# Mutating a nanobody against 6-phosphogluconate dehydrogenase

The target is the NAD(+)-dependent, decarboxylating 6-phosphogluconate dehydrogenase (gndA) of Haloferax volcanii.

Target sequence: MQLGVIGLGRMGRIVVDRVLDAGHEVVAFDLSAEAVAAAADAGAEPADSVADLVDRLGDDKRIWLMVPAGDAVDATLDDLDPHLDGDDVVVDGGNSHFEESVRRAEACSAAYLDCGTSGGPAGAELGFSLMVGGPQWAYDELTPVFDAVATGPDGHGHMGDSGSGHYVKMVHNGVEYALMQAYGEGFELLAEGRYDLDLESVAKTWNNGAVIRSWLLELCEEAFREEGSDLGDVDDHVAGGSTGTWTVQEALEQEVPVPLIYQSLAERFGSRADDRFSRRLANRLRYGFGRHEVARKDD

Starting nanobody, numbered sequentially rather than by an antibody scheme: QVQLVETGGGLVQPGGSLRLSCTASGFTFSKYAMNWVRQAPGKGLEWLSLISFLGGNTYYADSVKGRFTISRDNAKNTLYLQMNSLQPDDTAVYFCARLTMKQNPDTGSRWYTFDVWGQGTQVTVSS

Predicted starting complex, target first:
Amino acid sequence: MQLGVIGLGRMGRIVVDRVLDAGHEVVAFDLSAEAVAAAADAGAEPADSVADLVDRLGDDKRIWLMVPAGDAVDATLDDLDPHLDGDDVVVDGGNSHFEESVRRAEACSAAYLDCGTSGGPAGAELGFSLMVGGPQWAYDELTPVFDAVATGPDGHGHMGDSGSGHYVKMVHNGVEYALMQAYGEGFELLAEGRYDLDLESVAKTWNNGAVIRSWLLELCEEAFREEGSDLGDVDDHVAGGSTGTWTVQEALEQEVPVPLIYQSLAERFGSRADDRFSRRLANRLRYGFGRHEVARKDD
Amino acid sequence: QVQLVETGGGLVQPGGSLRLSCTASGFTFSKYAMNWVRQAPGKGLEWLSLISFLGGNTYYADSVKGRFTISRDNAKNTLYLQMNSLQPDDTAVYFCARLTMKQNPDTGSRWYTFDVWGQGTQVTVSS
């Protein structure tokens, strides 16, 4: 089929390349002329503008967005909207908050699919895991494209109504934070514990038959292989956290307890602080308590 | 050396019009999306408008939509901002800026920022 792709960063190029490799046609546009030229070298049809891209697609347009989250998505939809009707389909493959995806689905003249995308740059080789929300018929129409972009036939799924794709992806990232924290704590205990261990070997052994095997654990093995068991000069400042924050906010609104996800987010925030007021006060209270206990208990 | 130079600022009465120009040198102008940004006295930067590298797409902040028009002439390496219906709160230093892209390796998202700025031109809407 013919697919329009708007947004040709690393992730958008993976979509283009995989769709082309599956034998589909791509019309590509980006604000960067260099990005458009690179997609054209890979076999996409270049477009000079959003309007030009739409003109090249013909009837029953199928358009995949990989633009920055936020105002860029709304601006792109505003450009597209005069050219769209209810037979067209727009896929938002970015990392928008699910509530923005619901709003956009309600405002869009075309059917709107919010597509949570997991796998990062590794998706070029392995394909992505795709979590898609919106109308069932639009999801079904785009199955050949999802098959091309996903890791395999089970690598994509229709999650539910509009917003459910980005919602499920958000929760996935919350779970990822908790798992990363759990692995981090376990390996720290092993690194600081009573035995002199090769942590690459531990991670490898665990990932070959243990219950806690995972892709995250493969990345742990790789990290220890590349940096050593002491992680070399890797810093302990952990950046990011927006989707983890969204997950905790949603859990609070729904009154669903997510203590492990919450604690993992708090640990990220704590990693950014050098001098914790709370710990300083706790230390002072221990001095006060110890002096008070000595004075009262006649030790 | 990559350079952007704004001209066309000045004093104008409320309801008036001005046309700003930005001349680019030291790079292939037609390969870059371009922007206008302003800074009012005592305030932060406010993005106003973007135009794609061939001029096929234009975007506007809500505060200026319908009053301001961005355009470009790639043959002259020049960016323009036509400002109509000017009001006192449009008083600011106006900058042109070249768009560049950065990618967040953790989320796979990309985001835009400005890597080259002009010196700015003062627009004053008074009386």

All structures described here, and the effects of all mutations, are computed predictions rather than measurements.

## 1. F53W and S109Y

Predicted binding by the F53W/S109Y mutant far surpasses that of the starting design. In CDR2, Phe53 lies against target Phe29 and Leu31 through Ala33. Tryptophan stays on Leu31 and Ala33, reaches target Val36 and Asp48, and hydrogen-bonds to the backbone of target Asp30, which a phenyl ring cannot do. In CDR3, Ser109 has no consistent partner, whereas tyrosine touches and hydrogen-bonds to target Asn95.

Both larger side chains plausibly help, though their shares cannot be separated. This mutant becomes the incumbent, the design on which the next mutations are made.

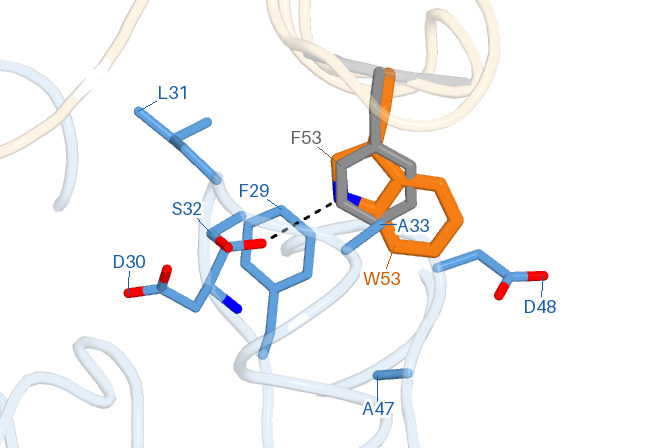
F53W beside target Phe29 through Ala33 and Asp48, with the old side chain gray, the new one orange and target residues blue. Each close-up shows one of several predicted models, with close polar atoms joined by dashes; the text goes by what most predictions agree on, which may be fewer bonds.

## 2. T107M

T107M in CDR3 is predicted to strongly disfavor binding. Thr107 only grazes target Met11, Gly120 and Pro121, and methionine settles against the last two. Binder Gln103 also gains contact with target Gly9 and Arg10, but binder Lys31 leaves target Ala33, and the backbone of binder Pro105 loses its hydrogen bond to Arg10. Accommodating the longer side chain may shift the loops unfavorably. Thr107 stays.

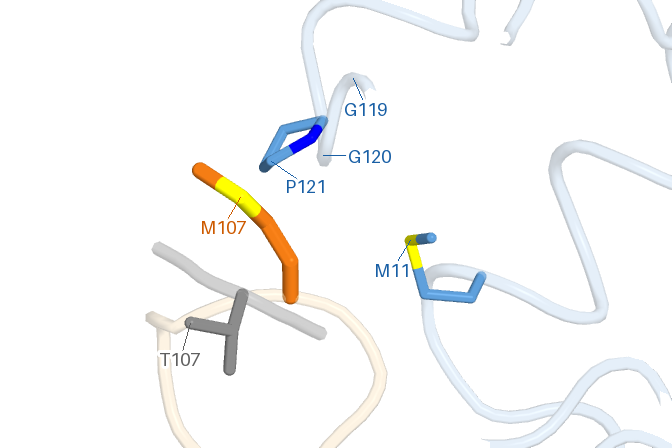
T107M near target Met11, Gly119, Gly120 and Pro121.

## 3. L54N

Predicted affinity for the L54N mutant goes down. Leu54 in CDR2 rests against target Asp48, and asparagine trades that packing for a hydrogen bond to the Asp48 backbone. Binder Gln103 and Tyr109 gain some packing, but the hydrogen bonds from binder Trp53 to target Asp30 and from binder Pro105 to target Arg10 disappear, as does binder Lys31's contact with target Ala33. The new bond apparently does not repay that disturbance, and the incumbent stands.

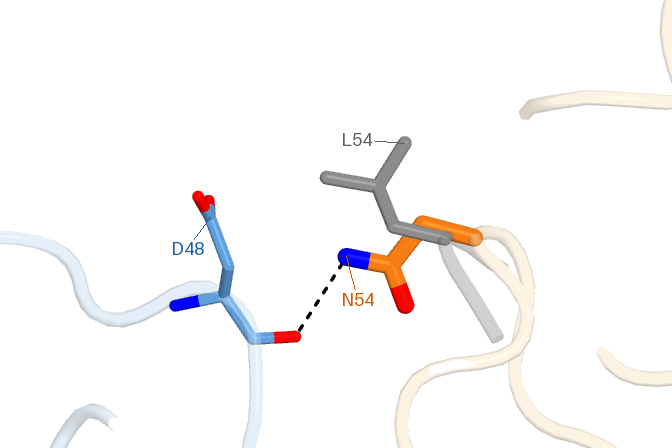
L54N beside target Asp48.

## 4. L54S

Modelled binding by the L54S mutant surpasses that of the incumbent. Serine hydrogen-bonds to the backbone of target Asp48, as asparagine does, but also preserves the packing that leucine provides, with no contacts lost elsewhere. A small hydroxyl group seems able to make this bond without displacing its neighbors. L54S is carried forward.

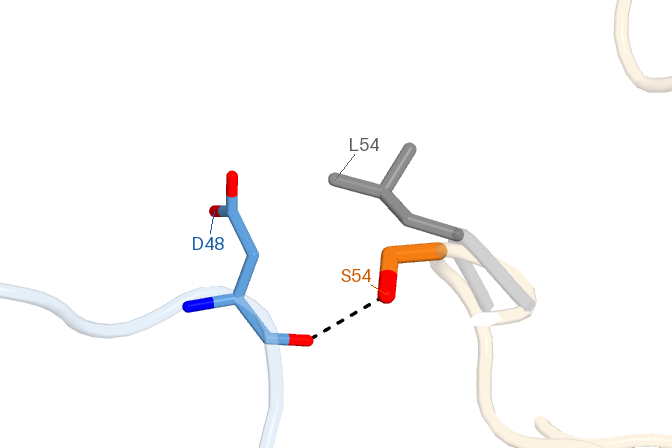
L54S beside target Asp48.

## 5. R110T

R110T in CDR3 is expected to disfavor binding. Arg110 lies against target Gly9 and forms a salt bridge with target Asp30, while threonine keeps only the glycine contact. Binder Tyr112 picks up a hydrogen bond to Asp30, and binder Tyr109 one to target Asn95, but packing is lost at target Ser32 and Ser49. Neutral hydrogen bonds appear to be a poor replacement for the charge pair, so Arg110 stays.

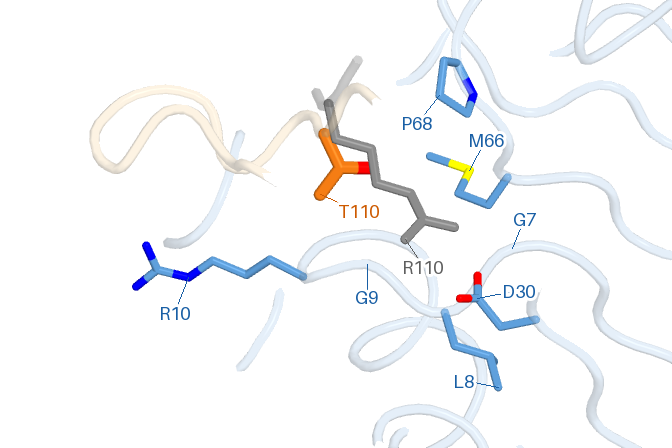
R110T among target Gly7 through Arg10, Asp30, Met66 and Pro68.

## 6. Y59R

Computed affinity for the Y59R mutant falls. Tyr59 in CDR2 covers Ala75 and Asp79 on a target helix and hydrogen-bonds to the aspartate. Arginine keeps the Ala75 contact and forms a salt bridge with Asp79, but no longer packs against it. Elsewhere, binder Arg110 gains a hydrogen bond to the target Met66 backbone, and binder Met101 leaves target Ser32. The fit of the tyrosine ring probably matters more here than complementary charge, and the incumbent is kept.

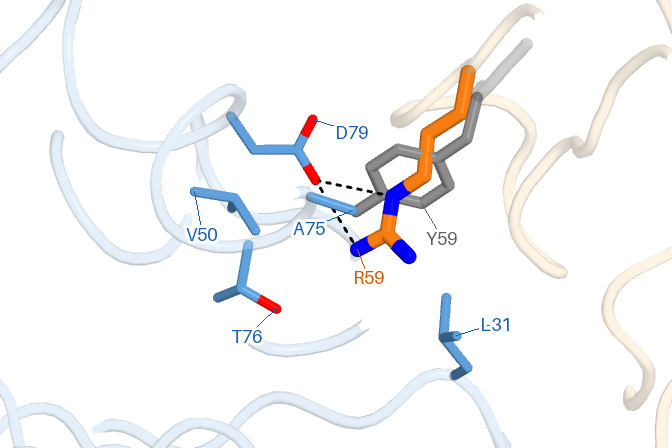
Y59R near target Leu31, Val50, Ala75, Thr76 and Asp79.

## 7. Q103V

Predicted binding by the Q103V mutant trails far behind that of the incumbent. Gln103 in CDR3 leans on target Arg10 and hydrogen-bonds to its backbone. Valine is shorter, branched and unable to make a side-chain hydrogen bond, which could account for the drop. However, this mutant cannot be placed reliably on the target, so there are no new contacts against which to check that idea. It is set aside.

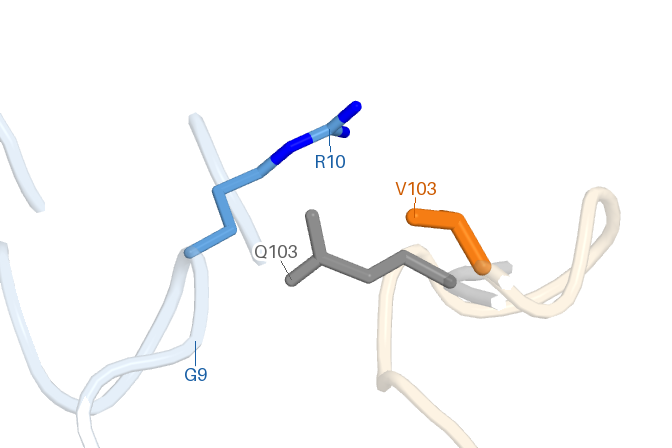
Q103V beside target Gly9 and Arg10.

## 8. Q103E

Q103E is predicted to favor binding. Glutamate has about the reach of glutamine and still lies against target Arg10, but a salt bridge replaces the hydrogen bond to that residue's backbone. With shape nearly unchanged, the negative charge is the likely source of the gain. Q103E joins the incumbent.

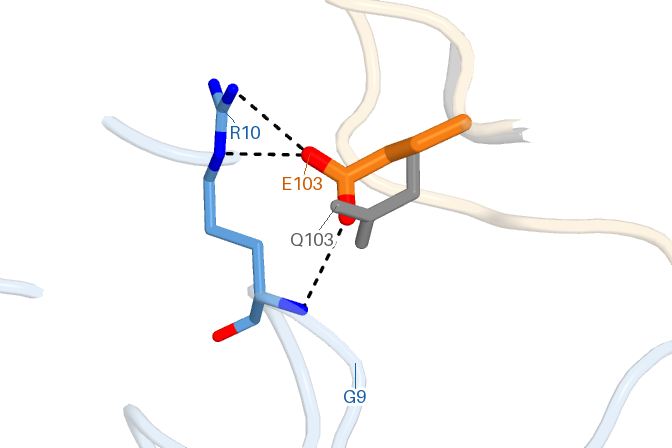
Q103E beside target Gly9 and Arg10.

## 9. S52F and Y59H

Predicted affinity for the S52F/Y59H mutant drops sharply. In CDR2, Ser52 only brushes target Phe29 and Leu31, and phenylalanine presses against both. His59 retains tyrosine's contact with target Ala75 and hydrogen bond to target Asp79, adds a bond to the Ala75 backbone, and gives up packing against Asp79.

Locally this looks reasonable, but binder Leu99 and Met101 both lose target Leu31, and binder Tyr109 loses target Gly94. The phenyl ring may crowd CDR3 away, although either mutation could be responsible. Neither is kept.

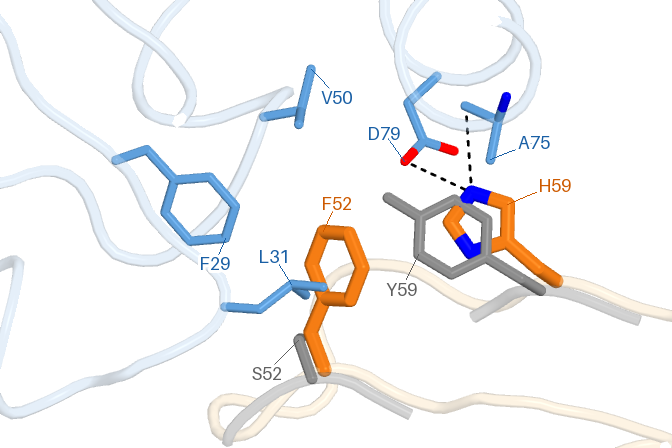
S52F and Y59H with target Phe29, Leu31, Val50, Ala75 and Asp79.

## 10. M101Y and T107I

Computed binding by the M101Y/T107I mutant trails that of the incumbent. Met101 in CDR3 touches target Leu31 and Ser32, while tyrosine holds only Ser32. Ile107, like threonine, merely skims target Met11, Gly120 and Pro121, and binder Tyr109 loses contact with target Gly94. The thinner packing may explain the decline, but it cannot be assigned to one mutation. Both are dropped.

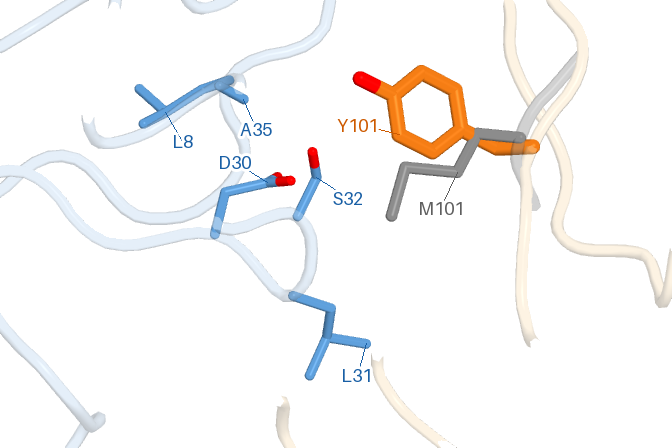
M101Y near target Leu8, Asp30, Leu31, Ser32 and Ala35.

## 11. S54H

S54H in CDR2 is expected to weigh heavily against binding. Histidine still touches target Asp48 and hydrogen-bonds to it, but serine's bond to the backbone is gone. Binder Trp53 loses target Phe29, and binder Met101 loses target Leu31 and Ser32. New contacts from binder Asn57 to Phe29 and binder Tyr109 to target Lys169 suggest that the bulkier ring shifts how the nanobody sits. Ser54 stays.

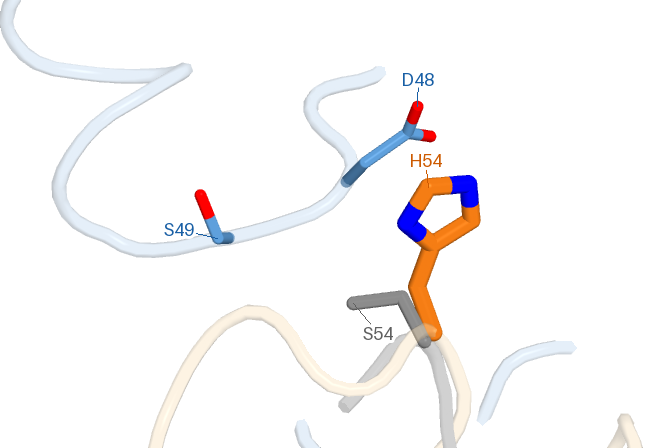
S54H beside target Asp48 and Ser49.

## 12. M101F and D106Y

Modelled affinity for the M101F/D106Y mutant goes up slightly. Phenylalanine loosens methionine's hold on target Leu31 and Ser32 to a glancing contact. Further along CDR3, Asp106 sits at the fringe of target Gly120 and Pro121, whereas tyrosine reaches a hydrogen bond with target Glu176. That bond, perhaps helped by removing a negative charge near the glutamate, may outweigh the lost packing, but neither mutation is tested alone. Both pass into the incumbent.

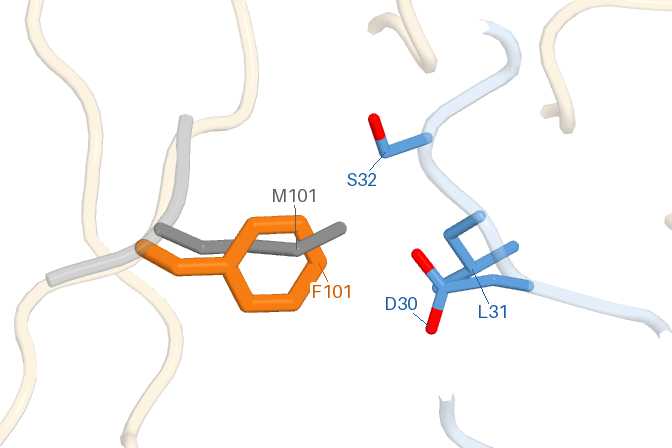
M101F beside target Asp30, Leu31 and Ser32.

## 13. Y109L

Predicted binding by the Y109L mutant resembles that of the incumbent. At this stage binder Tyr109 contacts target Met11, Met66, Gly94 and Asn95 and hydrogen-bonds to the Gly93 backbone, while leucine keeps only Asn95. Binder Tyr106 also loses its bond to target Glu176. Binder Phe101 closes onto target Leu31 and Ser32, which may compensate, but the contacts do not fully explain the tie. Tyr109 is retained.

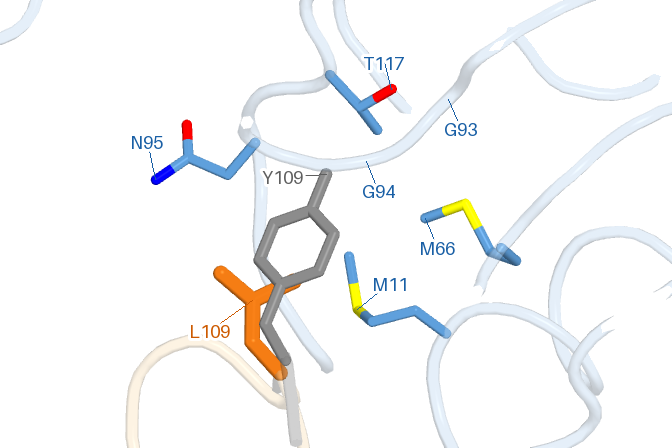
Y109L among target Met11, Met66, Gly93 through Asn95 and Thr117.

## 14. E103R

E103R in CDR3 is predicted to strongly disfavor binding. Glutamate's salt bridge with target Arg10 disappears, and the new arginine hardly meets that residue, as one would expect if the positive charges repel. Binder Tyr106 loses its hydrogen bond to target Glu176 as well. Glu103 stays.

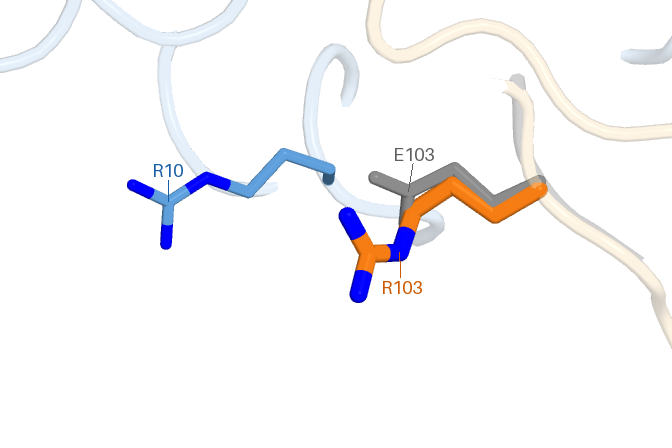
E103R beside target Arg10.

## The final design and what the target wants

The best design is mutant 12, which carries F53W, L54S, M101F, Q103E, D106Y and S109Y. Its interface is modelled with confidence, and its predicted binding is far better than that of the start.

Final sequence: QVQLVETGGGLVQPGGSLRLSCTASGFTFSKYAMNWVRQAPGKGLEWLSLISWSGGNTYYADSVKGRFTISRDNAKNTLYLQMNSLQPDDTAVYFCARLTFKENPYTGYRWYTFDVWGQGTQVTVSS

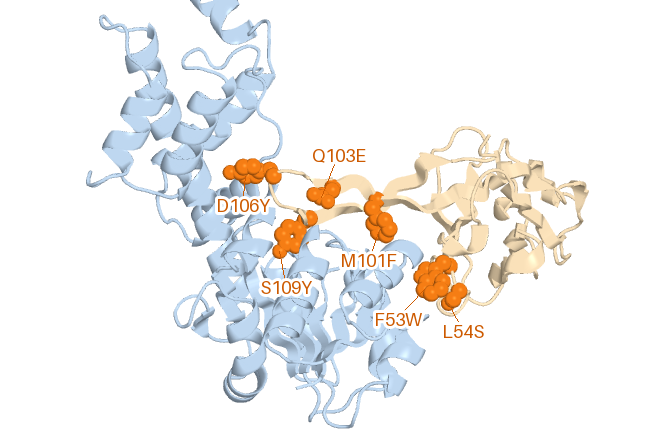
The final complex, with the target pale blue, the binder pale orange and side chains that differ from the start as orange spheres.

In CDR2, the predictions favor a large aromatic at 53, where tryptophan covers the target's Phe29 to Ala33 stretch and bonds to its backbone, although its benefit is seen only together with Tyr109. Position 54 does best with a small polar serine against target Asp48. Binder Asn57 and Tyr59 both hydrogen-bond to target Asp79, with tyrosine preferred over arginine at 59.

In CDR3, they favor matched charges: glutamate at 103 for target Arg10 and arginine at 110 for target Asp30. Binder Leu99 and Tyr112 join Leu50 in a hydrophobic cover over target Leu31, though none of them is varied. Tyr106 and Phe101 together offer a small gain, and position 109 accepts leucine about as well as tyrosine.

The predictions argue against valine or arginine at 103, threonine at 110, asparagine or histidine at 54, methionine at 107, and the S52F/Y59H and M101Y/T107I pairs. Several of these add a local contact while losing others, so judge a new side chain by the whole interface, especially the contacts with target Arg10 and Phe29 through Ala33.